A lysine on a helix of the target sits in the middle of the site, where two loops of the starting nanobody meet it. The target is a stress-response A/B barrel domain-containing protein from Cadophora, possibly just one domain of it.

Target sequence: MGGIIRVIMCKIPSEKGQQEFIELYRTMGATAVKDKKPYIVSLTIGVIYPDERSKGFNVVGKTEFKDLDDMKYYEIECEAHQKMKVRAHEIGIEDYILAYYEPAVEVTH

Starting nanobody: QVQLQESGGGLVQAGGSLRLSCAASGGTFGIDAMGWFRQAPGKEREFVAASRSIGGRTYYADSVRGRFTISRDNAKNTVYLEMNSLKPEDTAVYYCAAAVVSKYYYTEPEDYNFWGQGTQVTVSS

This is the structural model for those sequences.
């Protein structure tokens, strides 16, 4: 029973915008519910270290779900996520790369 | 729920212009794209134009490129379609659509989650 990892990398030119986006994730992560219960398995967001290989992308969020149904709920129905997006669209995000996958290998030490 | 209300349709002579508007309401949805589709009698609904929120990208069907311009007022959650040099073959019901799922391309009906009721555009010879 594999979980689902969803990754979004954003190009946000202003440092203020980057911090605002991170704070939006903090609020969304604290308030996101499905049937009045938290459903996001894990969430991280951070500023990408400067590196030419990142091609100007400078913020990355990673969200883990139990299954595709919860990810679909997150994308379409989750009020907390939709509230975050309303504000995020005002930040001046220039572009993003989005991927989701079921981990084929998972190693922890 | 996102509710979409089109306006601005009507009757116009060939070569004329119309401006369609579509206002989105229903509160707190982060709308990733808004677009226009049209359906003539007896035909499939076809893509006309779309505006993506992130990056300001716009997309047009080949049949309208250069004649139609899509624009968006994010503060009002409103999308506009300026239609110039109208032809009789542009006659159709025009539907506004909104997407709340992040994608790169918004040229297919399946990319959209909410639809308006449509507004009639009739272009006479």
């Amino acid at each position: 029973m594999g979980g689902i990892i969803r990754v979004i990398m954003c190009k946000i030119p202003s440092e203020k915008g980057q911090q605002e986006f991170i704070e939006l994730y903090r609020t969304m992560g604290a308030t996101a519910v499905k049937d009045k219960k938290p459903y996001i398995v894990s969430l991280t967001i951070g500023v990408i270290y400067p590196d030419e290989r990142s091609k100007g992308f400078n913020v990355v969020g990673k969200t883990e779900f139990k299954d595709l149904d919860d990810m679909k709920y997150y994308e379409i129905e989750c009020e907390a996520h939709q509230k975050m997006k309303v504000r995020a669209h005002e930040i001046g995000i220039e572009d993003y790369i989005l991927a989701y996958y079921e981990p084929a290998v998972e190693v922890t030490h | 729920q996102v509710q979409l209300q089109e306006s601005g349709g009507g009757l116009v002579q060939a070569g004329g212009s119309l401006r369609l508007s579509c206002a989105a309401s229903g509160g707190t949805f982060g709308i990733d794209a808004m677009g226009w589709f049209r359906q003539a009698p007896g035909k499939e609904r076809e893509f006309v134009a779309a505006s993506r929120s992130i990056g300001g990208r716009t997309y047009y069907a080949d049949s309208v490129r250069g004649r139609f311009t899509i624009s968006r007022d994010n503060a009002k959650n409103t999308v506009y379609l300026e239609m110039n040099s109208l032809k009789p073959e542009d006659t159709a019901v025009y539907y506004c659509a909104a997407a709340v799922v992040s994608k790169y391309y918004y040229t297919e009906p399946e990319d959209y989650n909410f639809w308006g009721q449509g507004t009639q555009v009739t272009v006479s010879s």

All structures here are computed, and every verdict on binding is a prediction drawn from them, with nothing measured. Numbering runs sequentially along each chain, without an antibody scheme. The nanobody's positions of interest are 28–32 (CDR1), 52–57 (CDR2) and 100–106 (CDR3). Arg6, Ile8 and residues 75–98, including that lysine, Lys85, are the target's.

The first step changes arginine 52 to serine and tyrosine 105 to threonine. Arg52 forms a salt bridge with the target's Asp95, while Tyr105 has no steady contact. Introducing the pair is predicted to lower binding, so the starting design remains the current lead. The variant cannot be placed reliably. Losing the charge pair is a plausible cause, though the substitutions are not separated.

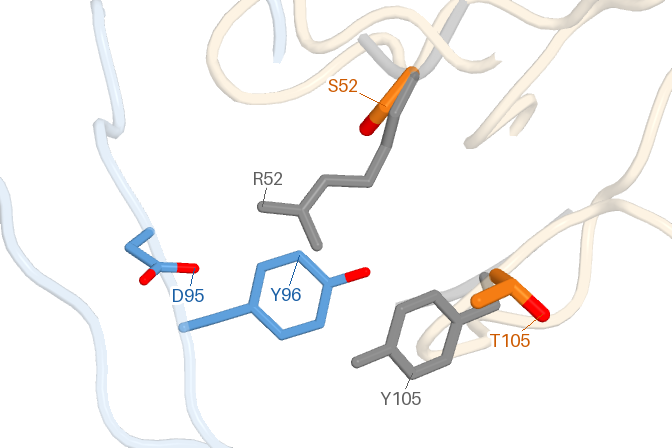
Arginine 52 to serine and tyrosine 105 to threonine, overlaid on the earlier pose near Asp95 and Tyr96, with old side chains gray, new ones orange and target residues blue. Here and below, any dashes link polar atoms that lie close in one sampled model; the discussion ignores those that don't recur across predictions.

Next comes isoleucine 54 to histidine, where Ile54 rests against the target's His89, Ile93, Asp95 and Tyr96. Following this substitution, the modelled complex is less stable. No trustworthy pose emerges; a polar ring may fit poorly where a branched hydrocarbon nestles.

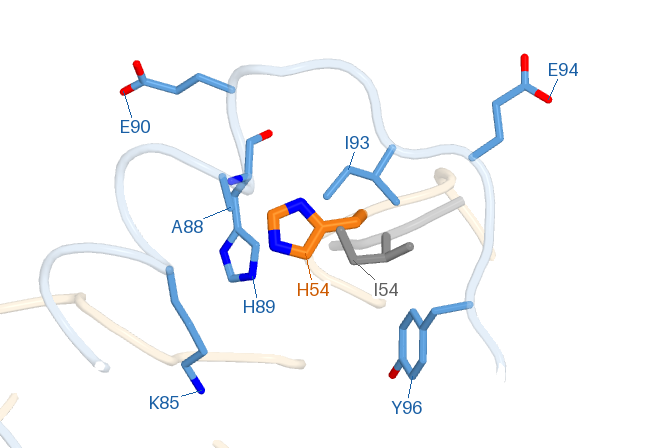
Isoleucine 54 to histidine, overlaid on the earlier pose near His89, Ile93 and Tyr96.

Phenylalanine 29 to tyrosine alters a ring lying against the target's Gln82. The variant is expected to gain affinity and becomes the current lead. Tyr29 touches the same residue, so the contacts do not explain the gain, although a hydroxyl may suit these polar surroundings.

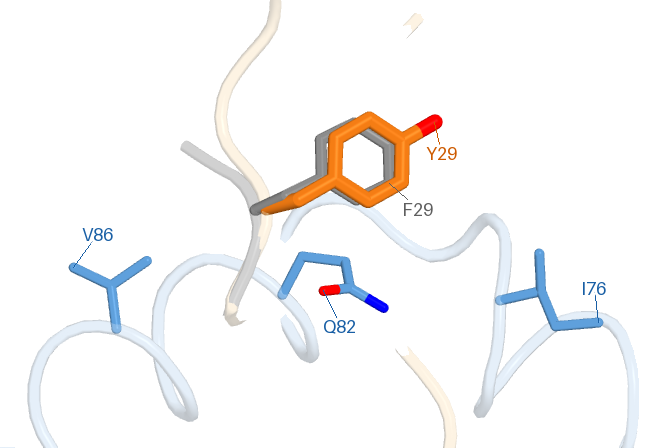
Phenylalanine 29 to tyrosine, with Ile76, Gln82 and Val86.

Tyrosine 29 to alanine is paired with tyrosine 104 to lysine. The first ring lies on Gln82, and the second grazes Asp95 and Tyr96. The prediction flags this pair as much looser than the current lead, with no dependable pose. Two aromatic surfaces disappear together, and either could matter.

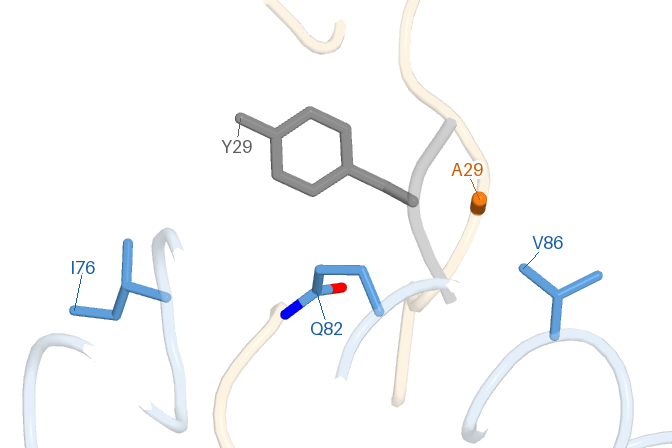
Tyrosine 29 to alanine, with Ile76, Gln82 and Val86.

Serine 102 to glutamine lengthens a CDR3 residue that touches only the target's Tyr96. Given this substitution, the model expects improved binding, and it is carried forward. Gln102 hydrogen-bonds to Arg6 and lies against Lys85, Tyr96 and Leu98. Its extra reach probably lets the amide find a partner that serine cannot.

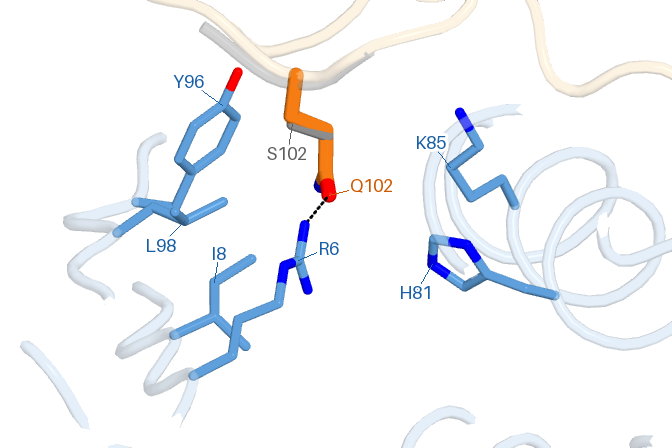
Serine 102 to glutamine, with Arg6, Lys85, Tyr96 and Leu98.

Tyrosine 106 to isoleucine replaces a ring that only brushes the target's Tyr96. Modelled in complex, the variant appears a far weaker binder. Its placement is uncertain. So light a contact hardly explains the loss, and the ring may instead support the shape of CDR3.

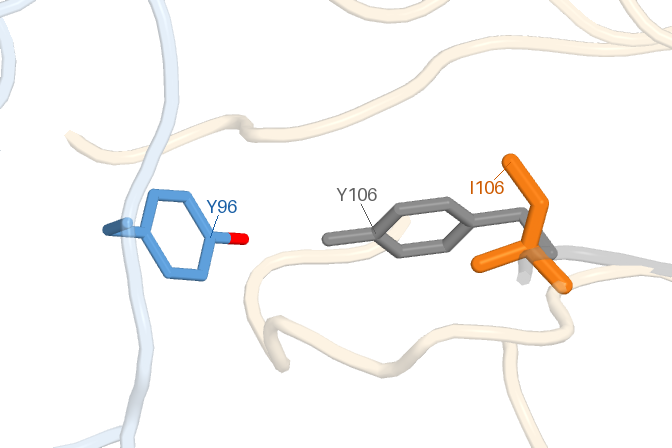
Tyrosine 106 to isoleucine, overlaid on the earlier pose near Tyr96.

Arginine 52 to tyrosine revisits the salt bridge with Asp95. Introducing it lowers predicted binding. Tyr52 holds no lasting contact with the target, which suggests that bulk cannot replace a positive charge here.

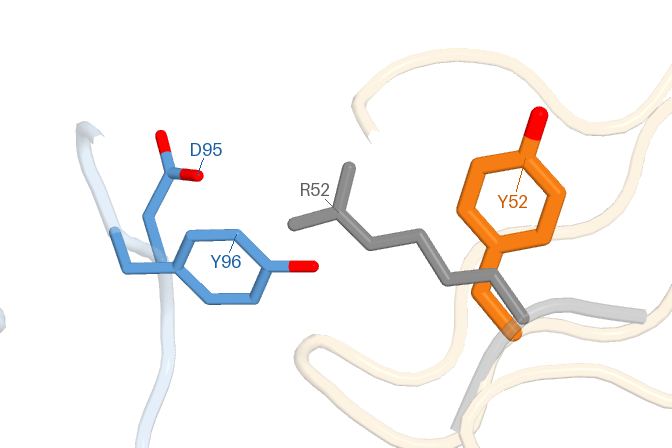
Arginine 52 to tyrosine, with Asp95 and Tyr96.

Glycine 30 to tyrosine adds a side chain where the CDR1 backbone hydrogen-bonds to the target's Gln82 and Lys85. The computed complex is much less stable afterward. Tyr30 keeps the Gln82 bond, touches Lys85 and Val86, and both packs against and bonds to His89, while Tyr29 reaches Ile76. However, the backbone bond to Lys85 goes, as do the contacts that the nanobody's Ile31, Asp32 and Ser53 make with His89. The ring seems to gain its contacts by displacing its neighbors.

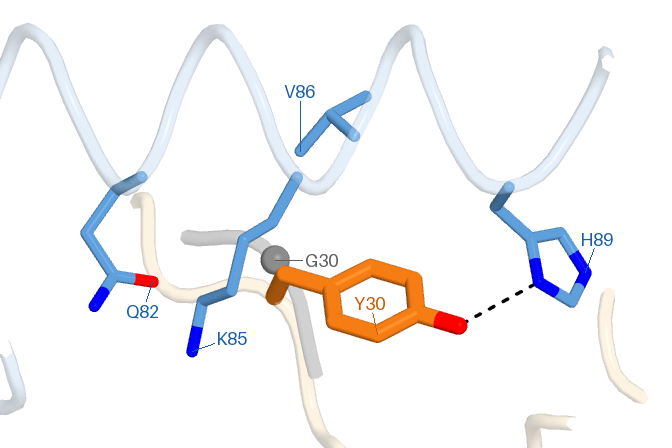
Glycine 30 to tyrosine, with Gln82, Lys85, Val86 and His89.

Tyrosine 29 to leucine and arginine 52 to leucine change the residues facing Gln82 and Asp95, respectively. This variant is predicted to lose affinity. Leu29 still meets Gln82, but Leu52 finds no steady partner. That agrees with a need for the salt bridge, though position 29 may contribute.

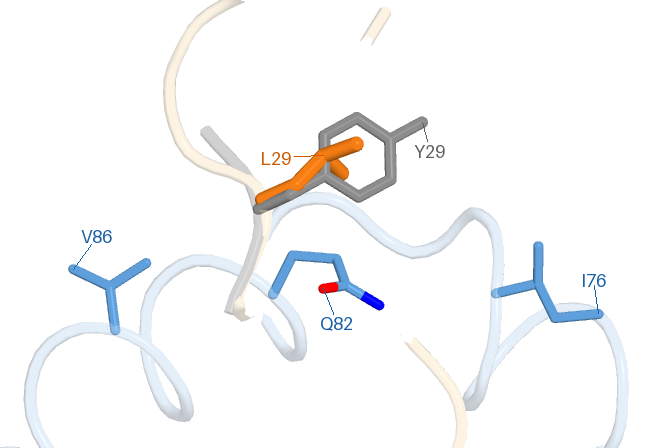
Tyrosine 29 to leucine, with Ile76, Gln82 and Val86.

Threonine 28 to histidine comes with serine 53 to leucine. Thr28 touches the target's Lys83, and Ser53 its His89. The pair is flagged as probably tighter in the model and joins the current lead. His28 spreads across Glu79, Gln82 and Lys83, and Leu53 stays on His89, while the nanobody's Ile31 loses its backbone bond to His89 and Val100 leaves Ile76. Broader coverage of the helix may outweigh those losses, but neither substitution can be credited alone.

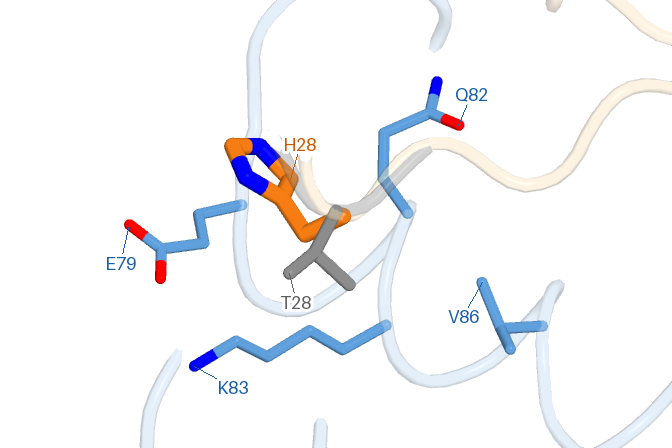
Threonine 28 to histidine, with Glu79, Gln82, Lys83 and Val86.

Leucine 53 to tyrosine puts a ring at that contact with His89. Here the model expects diminished binding. Tyr53 still lies on His89 and Ile31 regains its bond there, but the nanobody's Asp32 loses its own. The larger side chain may disturb how CDR1 meets the histidine.

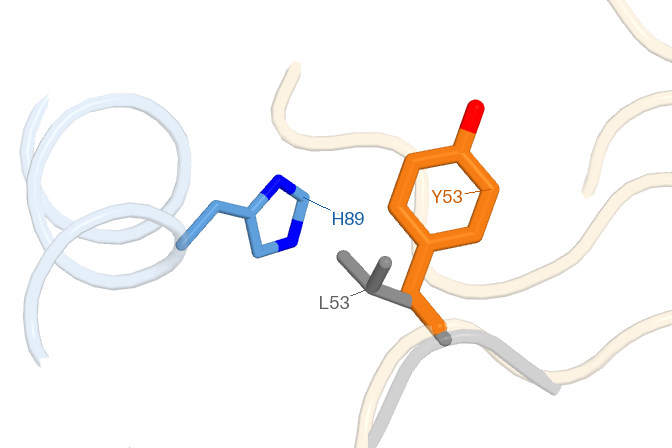
Leucine 53 to tyrosine, with His89.

Histidine 28 to isoleucine is combined with glutamine 102 to serine. His28 covers Glu79, Gln82 and Lys83, while Gln102 bonds to Arg6 and touches Lys85 and Tyr96. As modelled, the variant looks a much weaker binder. Ile28 keeps the same neighbors and Val100 returns to Ile76, but Ser102 retains only Tyr96. Undoing the earlier glutamine gain probably hurts, though Ile28 may share the blame.

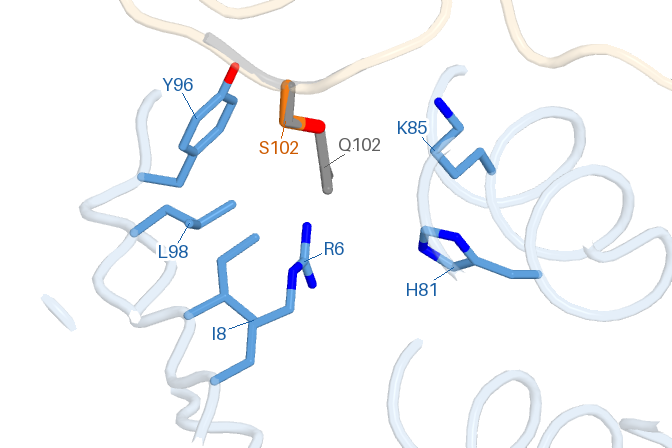
Glutamine 102 to serine, with Arg6, Lys85, Tyr96 and Leu98.

Glycine 30 to glutamate and glycine 55 to asparagine affect two backbone contacts: Gly30 bonds to Gln82 and Lys85, and Gly55 to the backbone of the target's Glu94. Introducing both is predicted to lower binding sharply. The model settles on no clear arrangement, and either side chain could obstruct a close backbone approach.

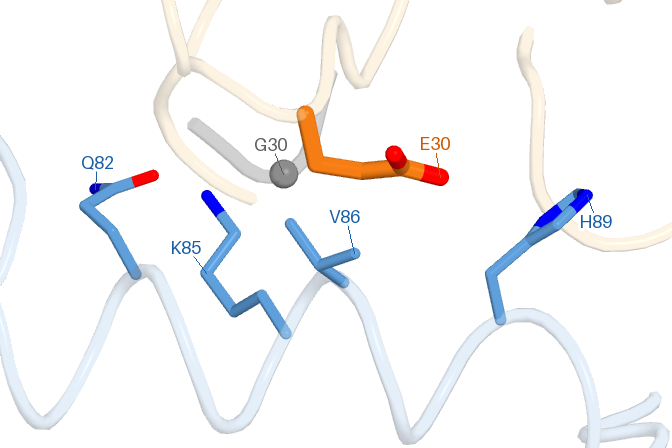
Glycine 30 to glutamate, with Gln82, Lys85, Val86 and His89.

Glycine 30 to lysine places the opposite charge at the Gln82 and Lys85 contact, this time alone. Following it, the predicted complex is far less stable and has no reliable pose. With aromatic, acidic and basic variants all faring badly, limited room or glycine's backbone flexibility is a likelier explanation than charge.

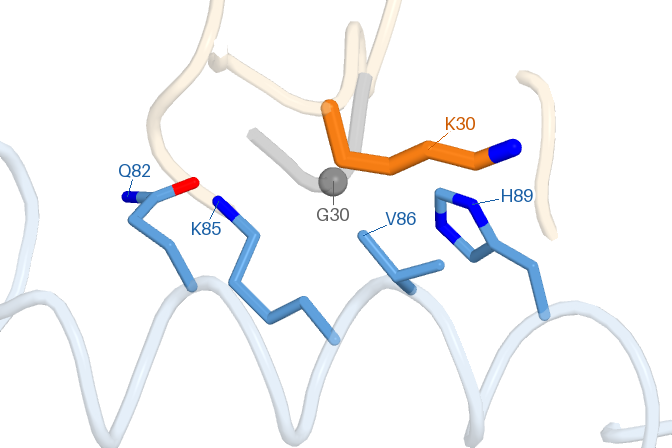
Glycine 30 to lysine, with Gln82, Lys85, Val86 and His89.

Leucine 53 to phenylalanine offers His89 a ring without a hydroxyl. The variant is expected to lose affinity. Phe53 only skims His89, and although Ile31 recovers its bond, Asp32 again loses its bond to His89 and His28 leaves Lys83. The resemblance to tyrosine points to the ring itself as the difficulty.

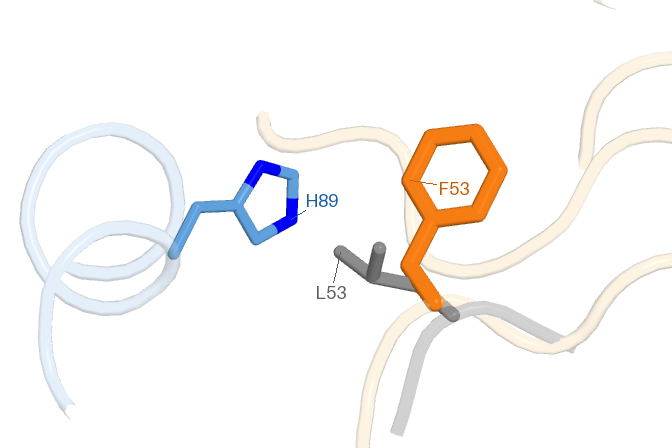
Leucine 53 to phenylalanine, with His89.

Arginine 57 to histidine accompanies valine 100 to alanine. Arg57 makes a second salt bridge with Asp95, and the Val100 backbone bonds to Gln82 and Lys85. The prediction marks the pair as much looser. His57 scarcely reaches Asp95, Ala100 keeps only the Lys85 bond, and His28 leaves Lys83, though Gln102 picks up Leu98. A shorter, mostly neutral histidine is probably a poor substitute for arginine, but the two effects cannot be separated.

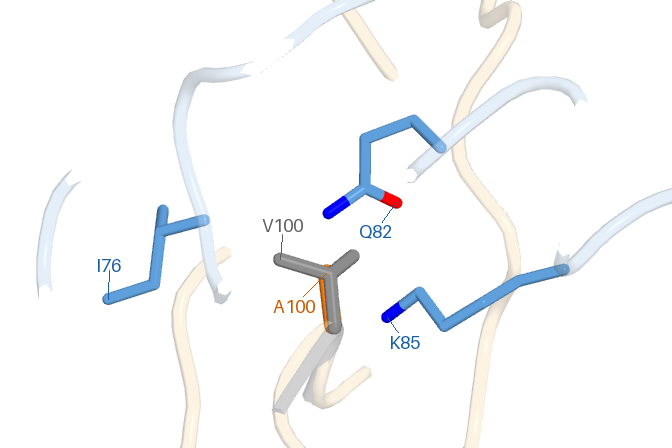
Valine 100 to alanine, with Ile76, Gln82 and Lys85.

Tyrosine 106 to arginine returns to the glancing contact with the target's Tyr96. Given this substitution, the model expects greatly diminished binding and cannot position the nanobody with confidence. Hydrophobic and charged replacements now agree, consistent with a structural role for the ring.

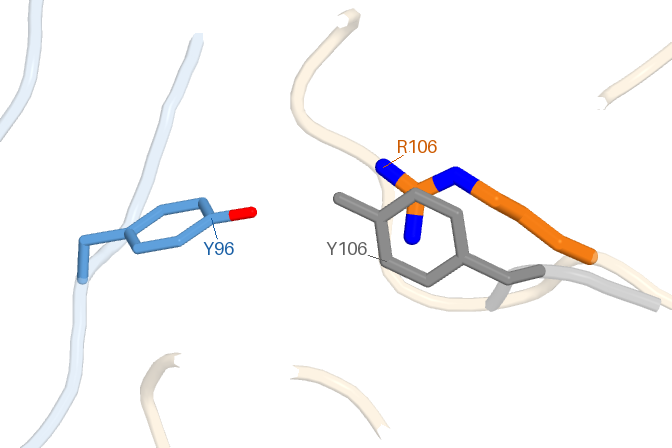
Tyrosine 106 to arginine, with Tyr96.

Glycine 55 to aspartate changes the residue whose backbone pairs with Glu94. In the modelled complex, the variant seems a far weaker binder. Asp55 loses that bond and only grazes Ile93 and Glu94. Asp32 loses its bond to His89, Leu53 leaves His89 and Ile54 leaves Asp95, although Val100 regains Ile76. Any side chain may distort this turn, and an acidic one could also be repelled by Glu94 and Asp95.

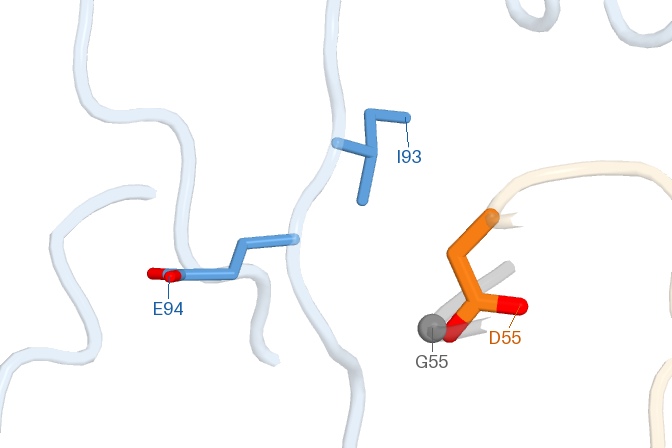
Glycine 55 to aspartate, with Ile93 and Glu94.

Glutamine 102 to proline replaces the side chain that bonds to Arg6 and touches Lys85 and Tyr96. Introducing it is predicted to lower binding greatly. Pro102 rests on Tyr96 and Leu98 but, like serine, misses Arg6 and Lys85, again suggesting a need for length and a polar tip.

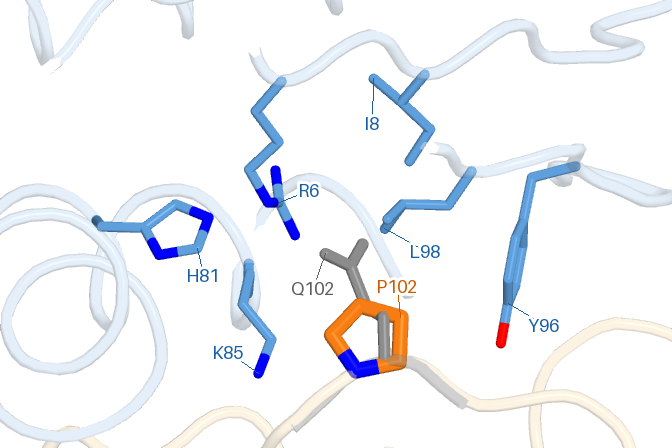
Glutamine 102 to proline, with Arg6, Lys85, Tyr96 and Leu98.

The best design overall carries threonine 28 to histidine, phenylalanine 29 to tyrosine, serine 53 to leucine and serine 102 to glutamine. It is predicted to bind far better than the start, with a confidently modelled interface.

Final nanobody: QVQLQESGGGLVQAGGSLRLSCAASGGHYGIDAMGWFRQAPGKEREFVAASRLIGGRTYYADSVRGRFTISRDNAKNTVYLEMNSLKPEDTAVYYCAAAVVQKYYYTEPEDYNFWGQGTQVTVSS

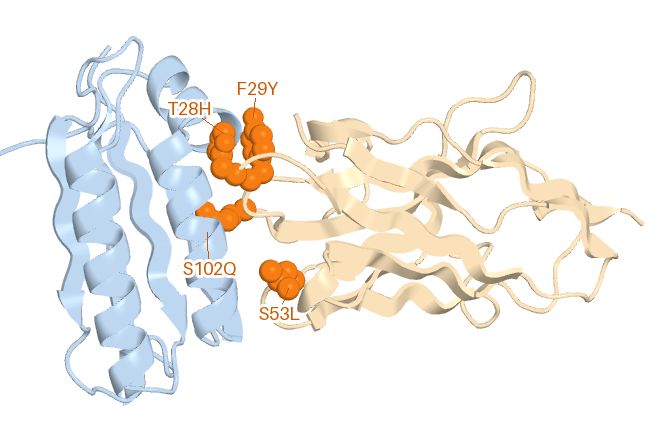
The whole final complex, with the target pale blue, the nanobody pale orange and side chains that differ from the start as orange spheres.

Along the target's helix, the predictions favor Gly30 and the Val100 backbone bonding to Gln82 and Lys85, with tyrosine at 29 beside Gln82 and, as a pair, His28 and Leu53. The nanobody's Asp32 engages Lys85 and His89, Val101 covers Glu75 and Ile76, and the Lys103 backbone bonds to Tyr96, though these three are never varied. Toward the strands, the predictions favor arginines at 52 and 57 for Asp95 (with clearer evidence at 52), hydrophobic isoleucine at 54, glycine at 55 against Glu94, and a long, polar glutamine at 102 to reach Arg6. They argue against side chains at 30 or 55, aromatic rings at 53, shortening 102 and replacing Tyr106, however little of the target it touches.